Interface edits in an antibody Fv directed at a Methylobacterium YARHG domain-containing protein

The Fv covers a largely helical surface of the YARHG domain-containing protein from Methylobacterium, together with adjoining loops. Acidic side chains, arginines and nonpolar patches lie close together there. All structures and binding effects described here are predicted by computation, not measured in a laboratory.

Target sequence, possibly one domain of the protein: MAAAASIVLAGTLPALAQSCDELWYQRNLIYKEAGYCFKTANAIRSFGNAGCRFDNQADVPLSARDRAEVDSIRSMERSMRCAP

Starting Fv: VH: QVQLTESGPGLVAPSQSLSITCTVSGFSLTLYSVHWVRQPPGKGLEWLVVITLLGDTYYNSALKSRLSISKDNSKSQVFLKMNSLQTDDTAMYYCARDSAFAYWGQGTTLTVSS VL: DIELTQSPATLSVTPGDSVSLSCRASQSVVMVLHWYQQKSHESPRLLIKYATTLMSGIPSRFSGSGSGTDFTLSINSVETEDFGMYFCQQDYGSPTTFGGGTKLEIK

Computed backbone of the complex, before any changes:
């Protein structure tokens, strides 16, 4: 009982502590790892473009799981009213 | 430095349940997803499940009825449970991080035997 | 599930030889195809991600090519440390799947 309740509470607390900067970072890290060539100064400063392969975000070959994760992160960013 | 370390019971009888833990360091579970992958002796790799930064879970459909994954972000631990063990569940069990698995634990051996 | 077929199953070579390992997918995985090396009693080691991106710390004699369904891992001038198992992984479709492996062994 107590151990199961602790696990459930821990799983929900980090989602409430998420910040716009953390969500932005994680979403763009997915694109960085897949070889996206960033266009904005903030993204280039944070991730760099060394070795990038795709100029258009739509052409980046994301896995099915990464596509779902990006959608989830974008949904969270909208609900928190993060800057676009 | 990124590290993942698996721990588990080693030997379990058929029909029992497995509980194994992945303890991570050098990164936060609130920012990265963690996967479980297994490898039977002398055989290839089989992906089992992932838990994401947001706590979403995605299971290999072939095993979904027997698996559950959870995590405790504050303890930097990811937990795998597998029910109804059979001898063909004997394998090395790894946890791994990233979309392409750049970081792996050393693995923990599970033997399912009478 | 997307099947990955690796060939040959075993490749026997002398150090200094150049080799190519094949991975074929049952349907297009675009470029979401990764290559791993695994030596006896060790965890897998990521060599190449997204078909062609060489991981930091991996010798430049390793390279990857291909897209869609046909992928190749090439090793120029095999060294004694390169012997072991090689696996490909696709993560374009769900579930992510691995090939059966190619064993690279000394002749």
């Amino acid at each position: 009982m107590a151990a199961a309740a602790s696990i459930v509470l821990a799983g929900t607390l980090p989602a409430l502590a998420q910040s716009c900067d953390e969500l932005w970072y994680q979403r763009n890290l997915i694109y960085k790892e897949a070889g996206y060539c960033f266009k904005t100064a903030n993204a280039i400063r944070s991730f760099g473009n060394a070795g990038c392969r795709f100029d258009n975000q739509a052409d980046v070959p994301l896995s099915a799981r990464d596509r779902a994760e990006v959608d989830s992160i974008r949904s969270m960013e909208r609900s928190m009213r993060c800057a676009p | 430095q990124v590290q993942l370390t698996e721990s588990g019971p080693g030997l379990v009888a058929p029909s029992q349940s497995l509980s194994i833990t992945c303890t991570v360091s050098g990164f936060s579970l609130t920012l990265y997803s963690v996967h479980w992958v297994r490898q039977p002796p002398g055989k290839g790799l089989e992906w089992l499940v992932v838990i994401t930064l947001l706590g979403d879970t995605y299971y290999n459909s072939a095993l979904k009825s027997r698996l559950s994954i959870s995590k405790d972000n504050s303890k930097s631990q990811v937990f795998l449970k597998m029910n109804s063990l059979q001898t063909d569940d004997t394998a090395m069990y790894y946890c791994a991080r990233d979309s392409a698995f750049a970081y792996w634990g050393q693995g923990t051996t599970l033997t399912v035997s009478s | 599930d997307i099947e990955l077929t690796q060939s040959p199953a075993t490749l026997s070579v002398t150090p200094g030889d150049s080799v190519s390992l094949s991975c074929r997918a049952s349907q297009s995985v675009v470029m979401v195809l990764h290559w791993y090396q695994q030596k006896s009693h060790e965890s897998p080691r990521l060599l190449i991600k997204y078909a062609t991106t060489l991981m930091s710390g991996i010798p430049s004699r390793f390279s990857g090519s291909g897209s869609g369904t046909d992928f190749t891992l090439s090793i120029n001038s095999v060294e004694t440390e390169d012997f072991g198992m090689y696996f490909c992984q696709q993560d374009y479709g769900s579930p992510t799947t691995f090939g059966g492996g190619t064993k690279l062994e000394i002749k």

Numbering is sequential along each chain and follows no antibody scheme. Binder residues are marked VH or VL. At the start, VH lies against target Gln26, Leu29 and the helical stretch from Arg65 to Met76, while VL meets target Glu33, Ala34, Arg53, Pro61, Ala64 and Arg65. Each step edits the current lead, the best design up to that point.

Step 1. VH Asp56, which sits in CDR-H2 near the negative charge of target Glu69, is changed to Thr. The prediction is that this strengthens binding, and the variant becomes the current lead. The threonine makes no steady target contact, so the benefit probably comes from removing repulsion between two carboxylates.

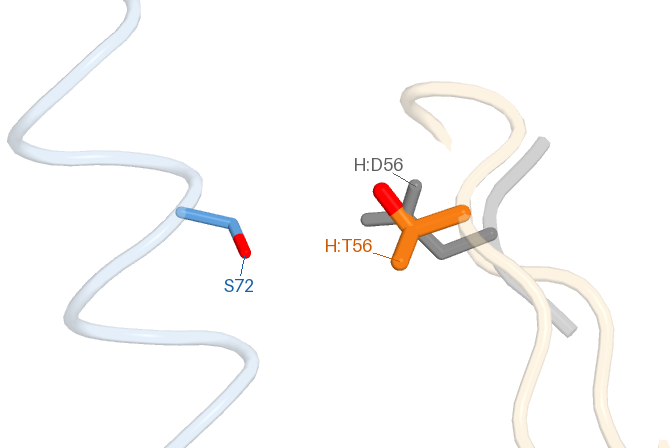
VH Asp56 to Thr near target Ser72, with the old side chain gray, the new one orange and target residues blue, as in all close-ups. Throughout, dashed lines are the polar contacts of just the one model drawn; a bond that most other predictions lack is treated as absent in the text.

Step 2. VH Asp98, in CDR-H3 close to the like-charged target Glu33, is changed to Lys. The substitution is predicted to reduce affinity greatly and is discarded. The lysine packs against target Glu33 and forms a salt bridge with it, while VH Leu54 loses contact with target Met76. The longer side chain may shift the Fv, although the contacts hardly explain so large a loss.

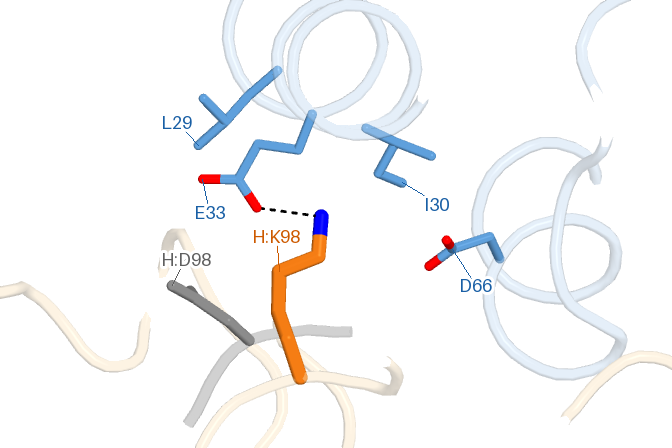
VH Asp98 to Lys, with target Leu29, Ile30, Glu33 and Asp66.

Step 3. VH Tyr58, a CDR-H2 residue that only grazes target Ala68 in the current lead, is changed to Arg. Grafting this edit onto the lead is expected to loosen its grip sharply, so the tyrosine stays. The complex cannot be modelled reliably. One possible cause is the positive charge introduced near target Arg65.

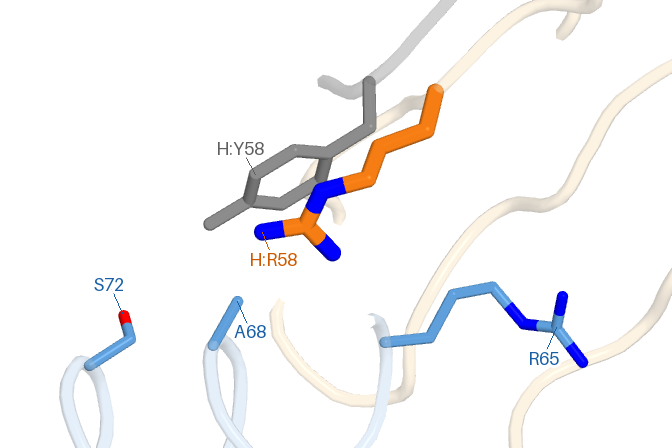
VH Tyr58 to Arg, with target Arg65, Ala68 and Ser72.

Step 4. VL Tyr92 in CDR-L3, whose backbone hydrogen-bonds to that of target Ala64, is changed to Arg. The expectation is that binding weakens, and the edit is dropped. The arginine bonds instead to the backbone of target Leu62 and lies near target Arg67, where repulsion may outweigh the new bond.

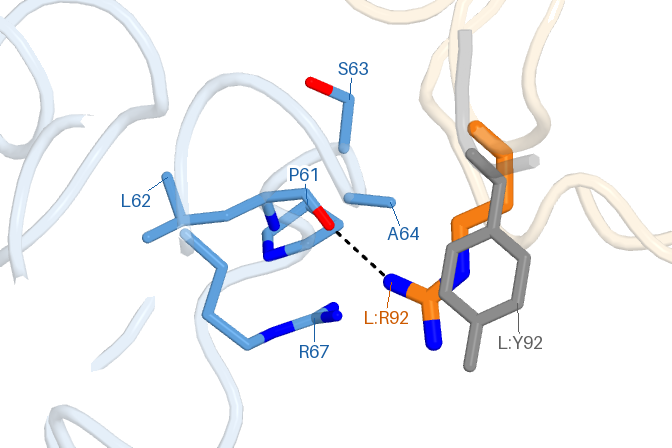
VL Tyr92 to Arg, with target Leu62, Ala64 and Arg67.

Step 5. VH Ser33 in CDR-H1, a hydrogen-bond partner of target Glu69, is changed to Asp. The substitution is computed to be roughly neutral for affinity and is not kept. The hydrogen bond gives way to two neighboring negative charges, and the contacts do not explain why this is tolerated.

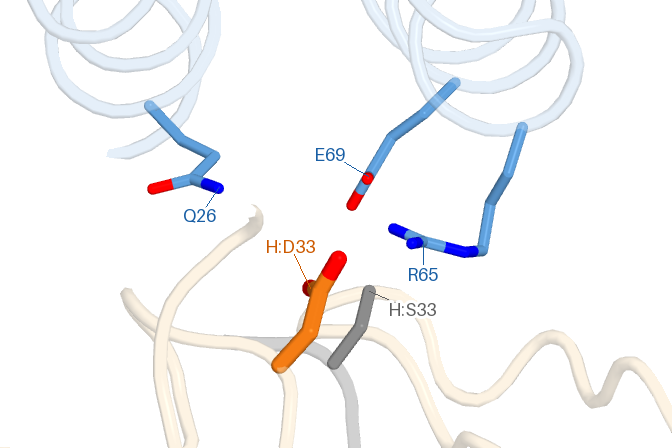
VH Ser33 to Asp, with target Gln26, Arg65 and Glu69.

Step 6. VH Ser33, still bonded to target Glu69, is changed to Arg. Placing this edit on the current lead loosens its modelled grip, and the serine is retained. The arginine forms a salt bridge with target Asp66, while VH Leu54 exchanges target Met76 for target Gln18. Accommodating the long side chain may displace CDR-H2.

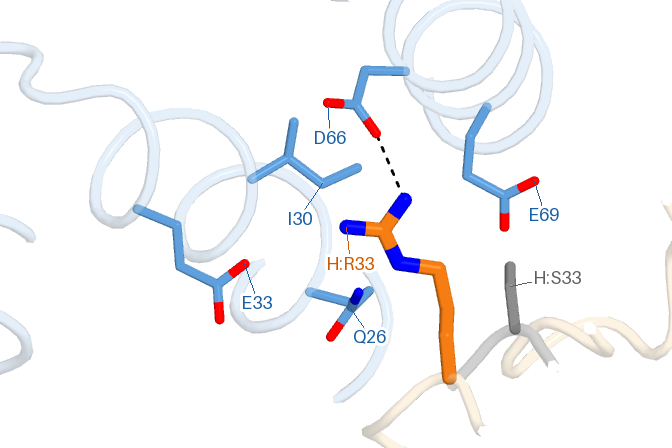
VH Ser33 to Arg, with target Glu33, Asp66 and Glu69.

Step 7. VH Tyr32, which rests against target Leu29 from CDR-H1, is changed to Trp. The prediction is that binding stays about the same, and the lead stands. The larger ring reaches target Gln26 as well as Leu29, and VH Leu31 meets target Gln18. However, VL Thr53 and VL Tyr92 lose their hydrogen bonds to target Arg53 and Ala64, plausibly cancelling the gain.

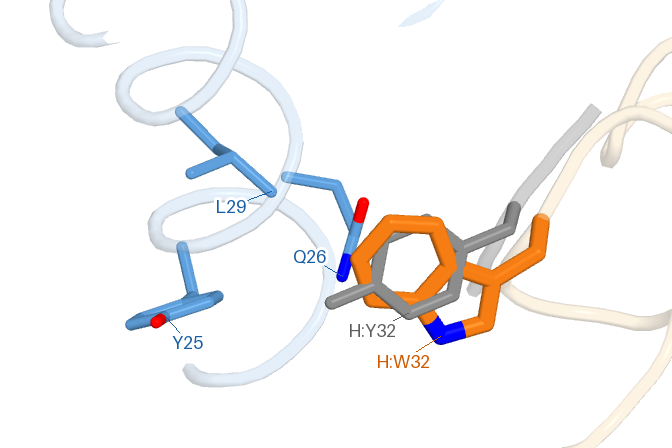
VH Tyr32 to Trp, with target Tyr25, Gln26 and Leu29.

Step 8. VL Asp91 in CDR-L3, which forms a salt bridge with target Arg65, is changed to Pro. The substitution severely reduces predicted affinity and is rejected. No dependable binding arrangement emerges. Proline removes the charge and constrains the backbone, and either could be responsible.

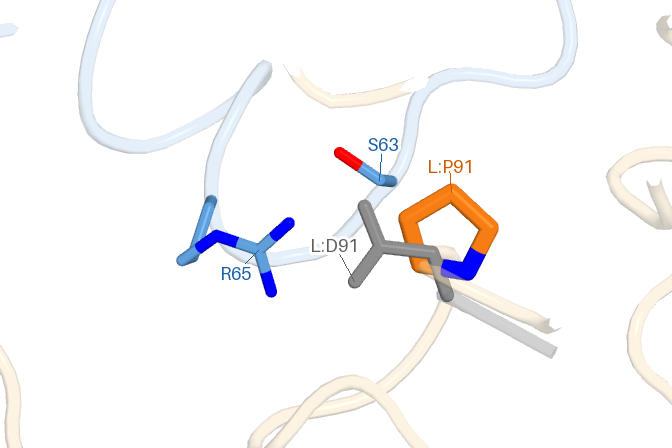
VL Asp91 to Pro, overlaid on the earlier design's pose, with target Ser63 and Arg65.

Step 9. VL Asp91, paired with target Arg65, is next changed to Asn. On the current lead, this edit is expected to loosen the grip greatly, and it is discarded. The placement of the Fv is again uncertain. Asparagine is close to aspartate in size and shape, which points to the lost charge as the cause.

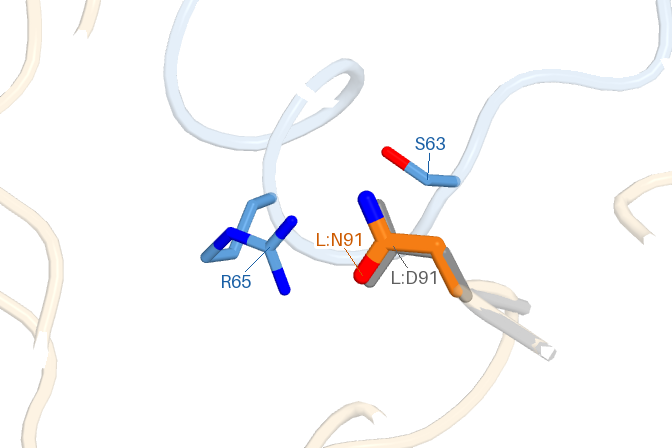
VL Asp91 to Asn, overlaid on the earlier design's pose, with target Ser63 and Arg65.

Step 10. VH Tyr58, in light contact with target Ala68, is changed to Gln. The calculations suggest that binding weakens, so the lead is unchanged. The glutamine lies against target Arg65, but VH Tyr32 loses target Leu29. Together with step 3, this suggests that an aromatic ring suits the position better than a flexible polar chain.

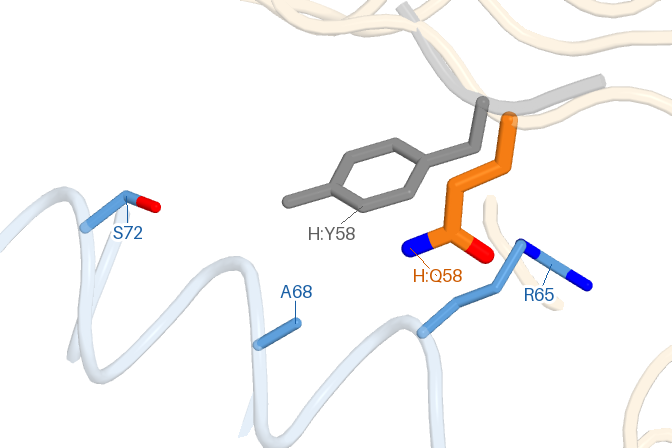
VH Tyr58 to Gln, with target Arg65, Ala68 and Ser72.

Step 11. VH His35 in CDR-H1, which just brushes target Arg65, is changed to Asp. The substitution is predicted to reduce affinity and is not adopted. The new aspartate forms a salt bridge with target Arg65, while VL Asp91 loses its own. The added acid appears to compete with the existing pairing.

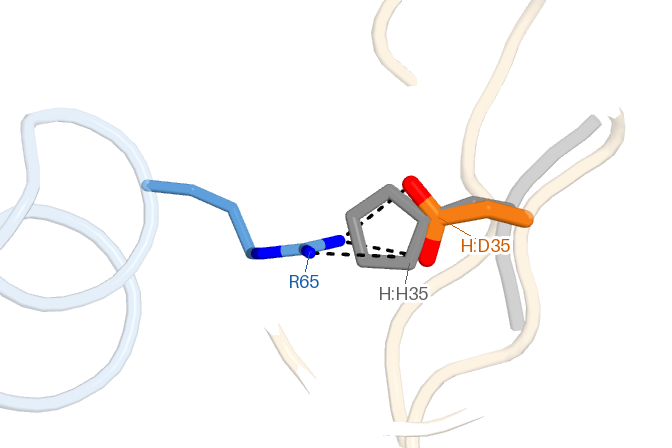
VH His35 to Asp, with target Arg65.

Step 12. VL Asp91, the salt-bridge partner of target Arg65, is changed to Gln. Grafting this onto the current lead greatly loosens its computed grip, and the aspartate remains. The variant has no well-defined position on the target. A longer neutral amide seems no more able than asparagine to replace the charge.

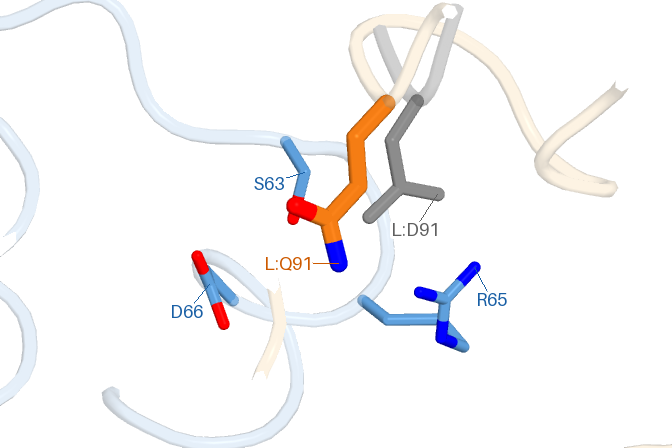
VL Asp91 to Gln, overlaid on the earlier design's pose, with target Ser63, Arg65 and Asp66.

Step 13. VL Tyr92, bonded backbone to backbone with target Ala64, is changed to His. The expectation is that binding strengthens, and this design becomes the current lead. The same bond persists, so the contacts leave the gain unexplained. A compact, mostly neutral ring may fit better than tyrosine while avoiding the repulsion suspected with arginine.

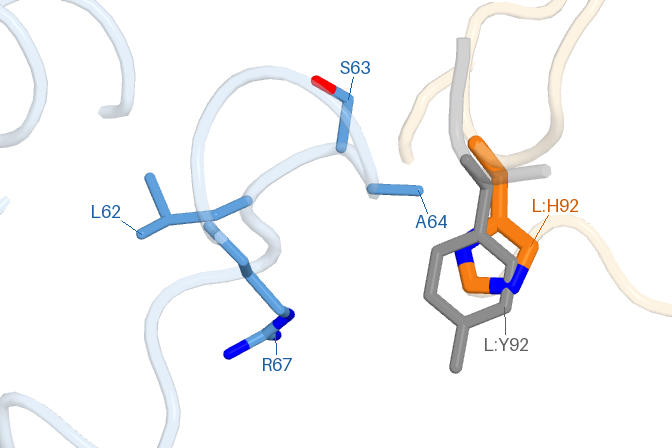
VL Tyr92 to His, with target Leu62, Ser63, Ala64 and Arg67.

Step 14. VL Thr53 in CDR-L2, hydrogen-bonded to target Arg53, is changed to Trp, and VL Asp91, paired with target Arg65, to Tyr. The substitutions together are predicted to reduce affinity sharply, and neither is kept. No reliable complex is obtained. Losing the aspartate could suffice, given steps 8, 9 and 12, so the effect of the tryptophan is unknown.

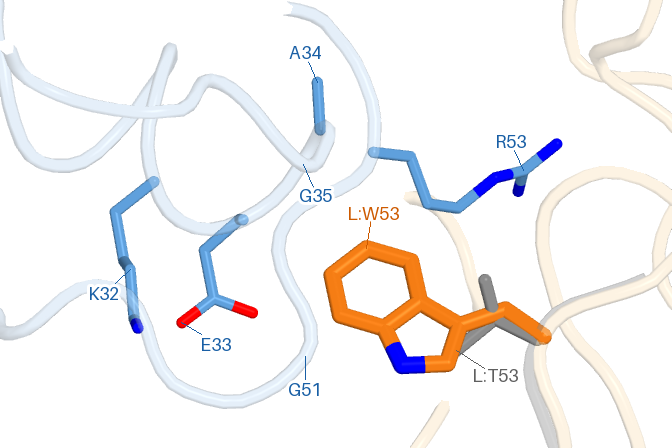
VL Thr53 to Trp, overlaid on the earlier design's pose, with target Glu33, Ala34 and Arg53.

Step 15. VL Met31 in CDR-L1, in marginal contact with target Arg53, is changed to Leu, and VL Pro95 in CDR-L3, without a steady contact, to Val. Grafting both onto the current lead improves its predicted grip, and both are carried forward. The leucine settles against target Phe54 and Pro61, and the valine skims target Arg65. VL Gly93 and VL Ser94 gain backbone hydrogen bonds to target Ala64 and Arg65, respectively. VH Leu31 also meets target Leu29, while VL Lys49 loses its bond to the backbone of target Glu33. Better nonpolar packing and a loop freed from proline may each contribute, but their effects cannot be separated.

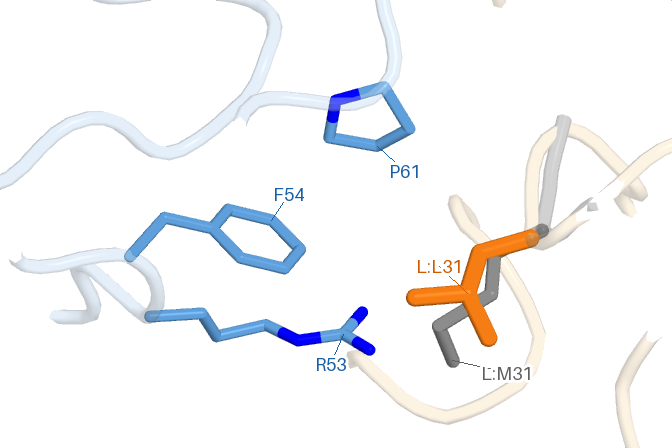
VL Met31 to Leu, with target Arg53, Phe54 and Pro61.

Step 16. VH Thr52 in CDR-H2, which lies against target Arg65 and Glu69 and hydrogen-bonds to the latter, is changed to Ile. The prediction is that binding becomes much weaker, and the edit is rejected. Isoleucine retains only the packing against target Glu69. VH Leu31 and VL Gly93 lose the contacts gained in step 15, although VL Lys49 recovers its bond. The site probably needs the hydroxyl of threonine, its smaller size, or both.

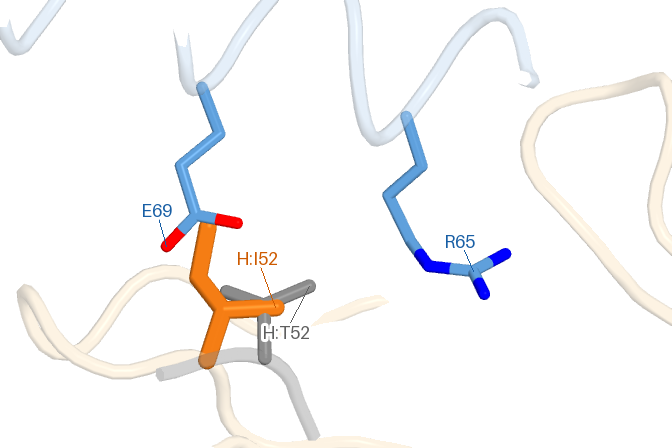
VH Thr52 to Ile, with target Arg65 and Glu69.

Step 17. VL Val30 in CDR-L1, which has no steady target contact, is changed to Gly, and VL Ser94 in CDR-L3, whose backbone bonds to target Arg65, to Asp. The pair is computed to be about neutral for affinity, and the lead stays. The glycine makes no lasting contact, and the aspartate keeps the backbone bond. VH Asp98 leaves target Glu33 for a salt bridge with target Arg65 but nears the like-charged target Asp66. VH Ser99 meets target Glu33, and VL Gly93 loses its bond to target Ala64. These changes may offset one another.

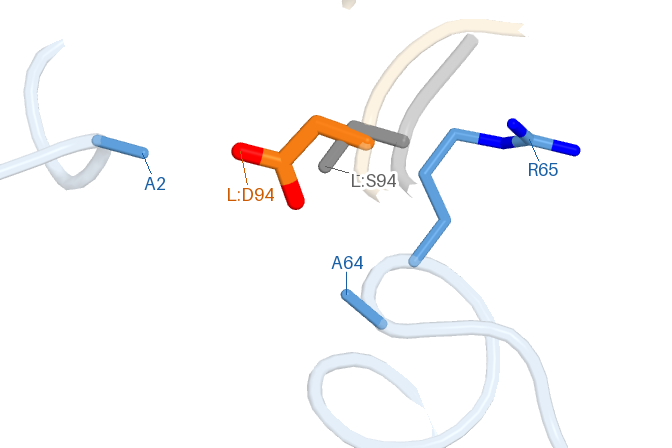
VL Ser94 to Asp, with target Ala2, Ala64 and Arg65.

The best design overall is that of step 15, combining VH Asp56 to Thr with VL Met31 to Leu, VL Tyr92 to His and VL Pro95 to Val. It is predicted to bind far better than the starting Fv, and its interface is modelled with confidence.

Final Fv: VH: QVQLTESGPGLVAPSQSLSITCTVSGFSLTLYSVHWVRQPPGKGLEWLVVITLLGTTYYNSALKSRLSISKDNSKSQVFLKMNSLQTDDTAMYYCARDSAFAYWGQGTTLTVSS VL: DIELTQSPATLSVTPGDSVSLSCRASQSVVLVLHWYQQKSHESPRLLIKYATTLMSGIPSRFSGSGSGTDFTLSINSVETEDFGMYFCQQDHGSVTTFGGGTKLEIK

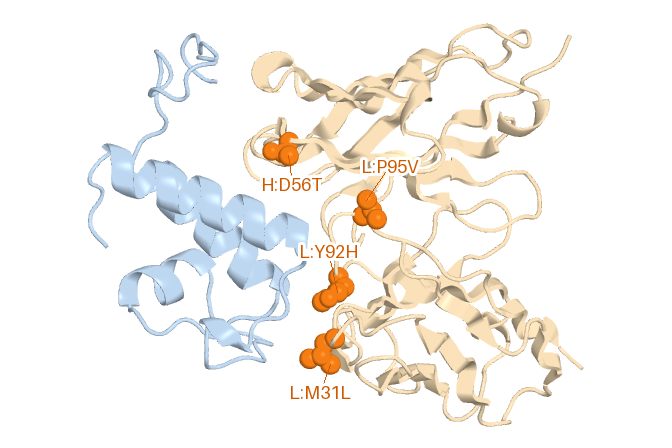
The whole final complex, with the target pale blue, the binder pale orange and side chains that differ from the start as orange spheres.

The predictions favor a binder organized around target Arg65 and Glu69, with aspartate at VL 91 to pair with the first and threonine at VH 52 to hydrogen-bond to the second. They prefer tyrosine at VH 58, neutral threonine at VH 56 and histidine at VL 92, in a CDR-L3 whose backbone bonds to target Ala64 and Arg65. VL Leu31, against target Phe54 and Pro61, is favored jointly with VL Val95. Either tyrosine or tryptophan at VH 32 can cover target Leu29. The model also places VH Leu54 on target Ile73 and Met76, and CDR-L2 hydrogen bonds on target Arg53, although no step tests these in isolation.

The predictions argue against removing the charge at VL 91, adding a rival acid at VH 35, or placing a bulkier nonpolar residue at VH 52. They also disfavor the long basic side chains tried at VH 33, VH 58, VH 98 and VL 92. On this surface, they favor preserving the established contacts over adding a salt bridge at their expense.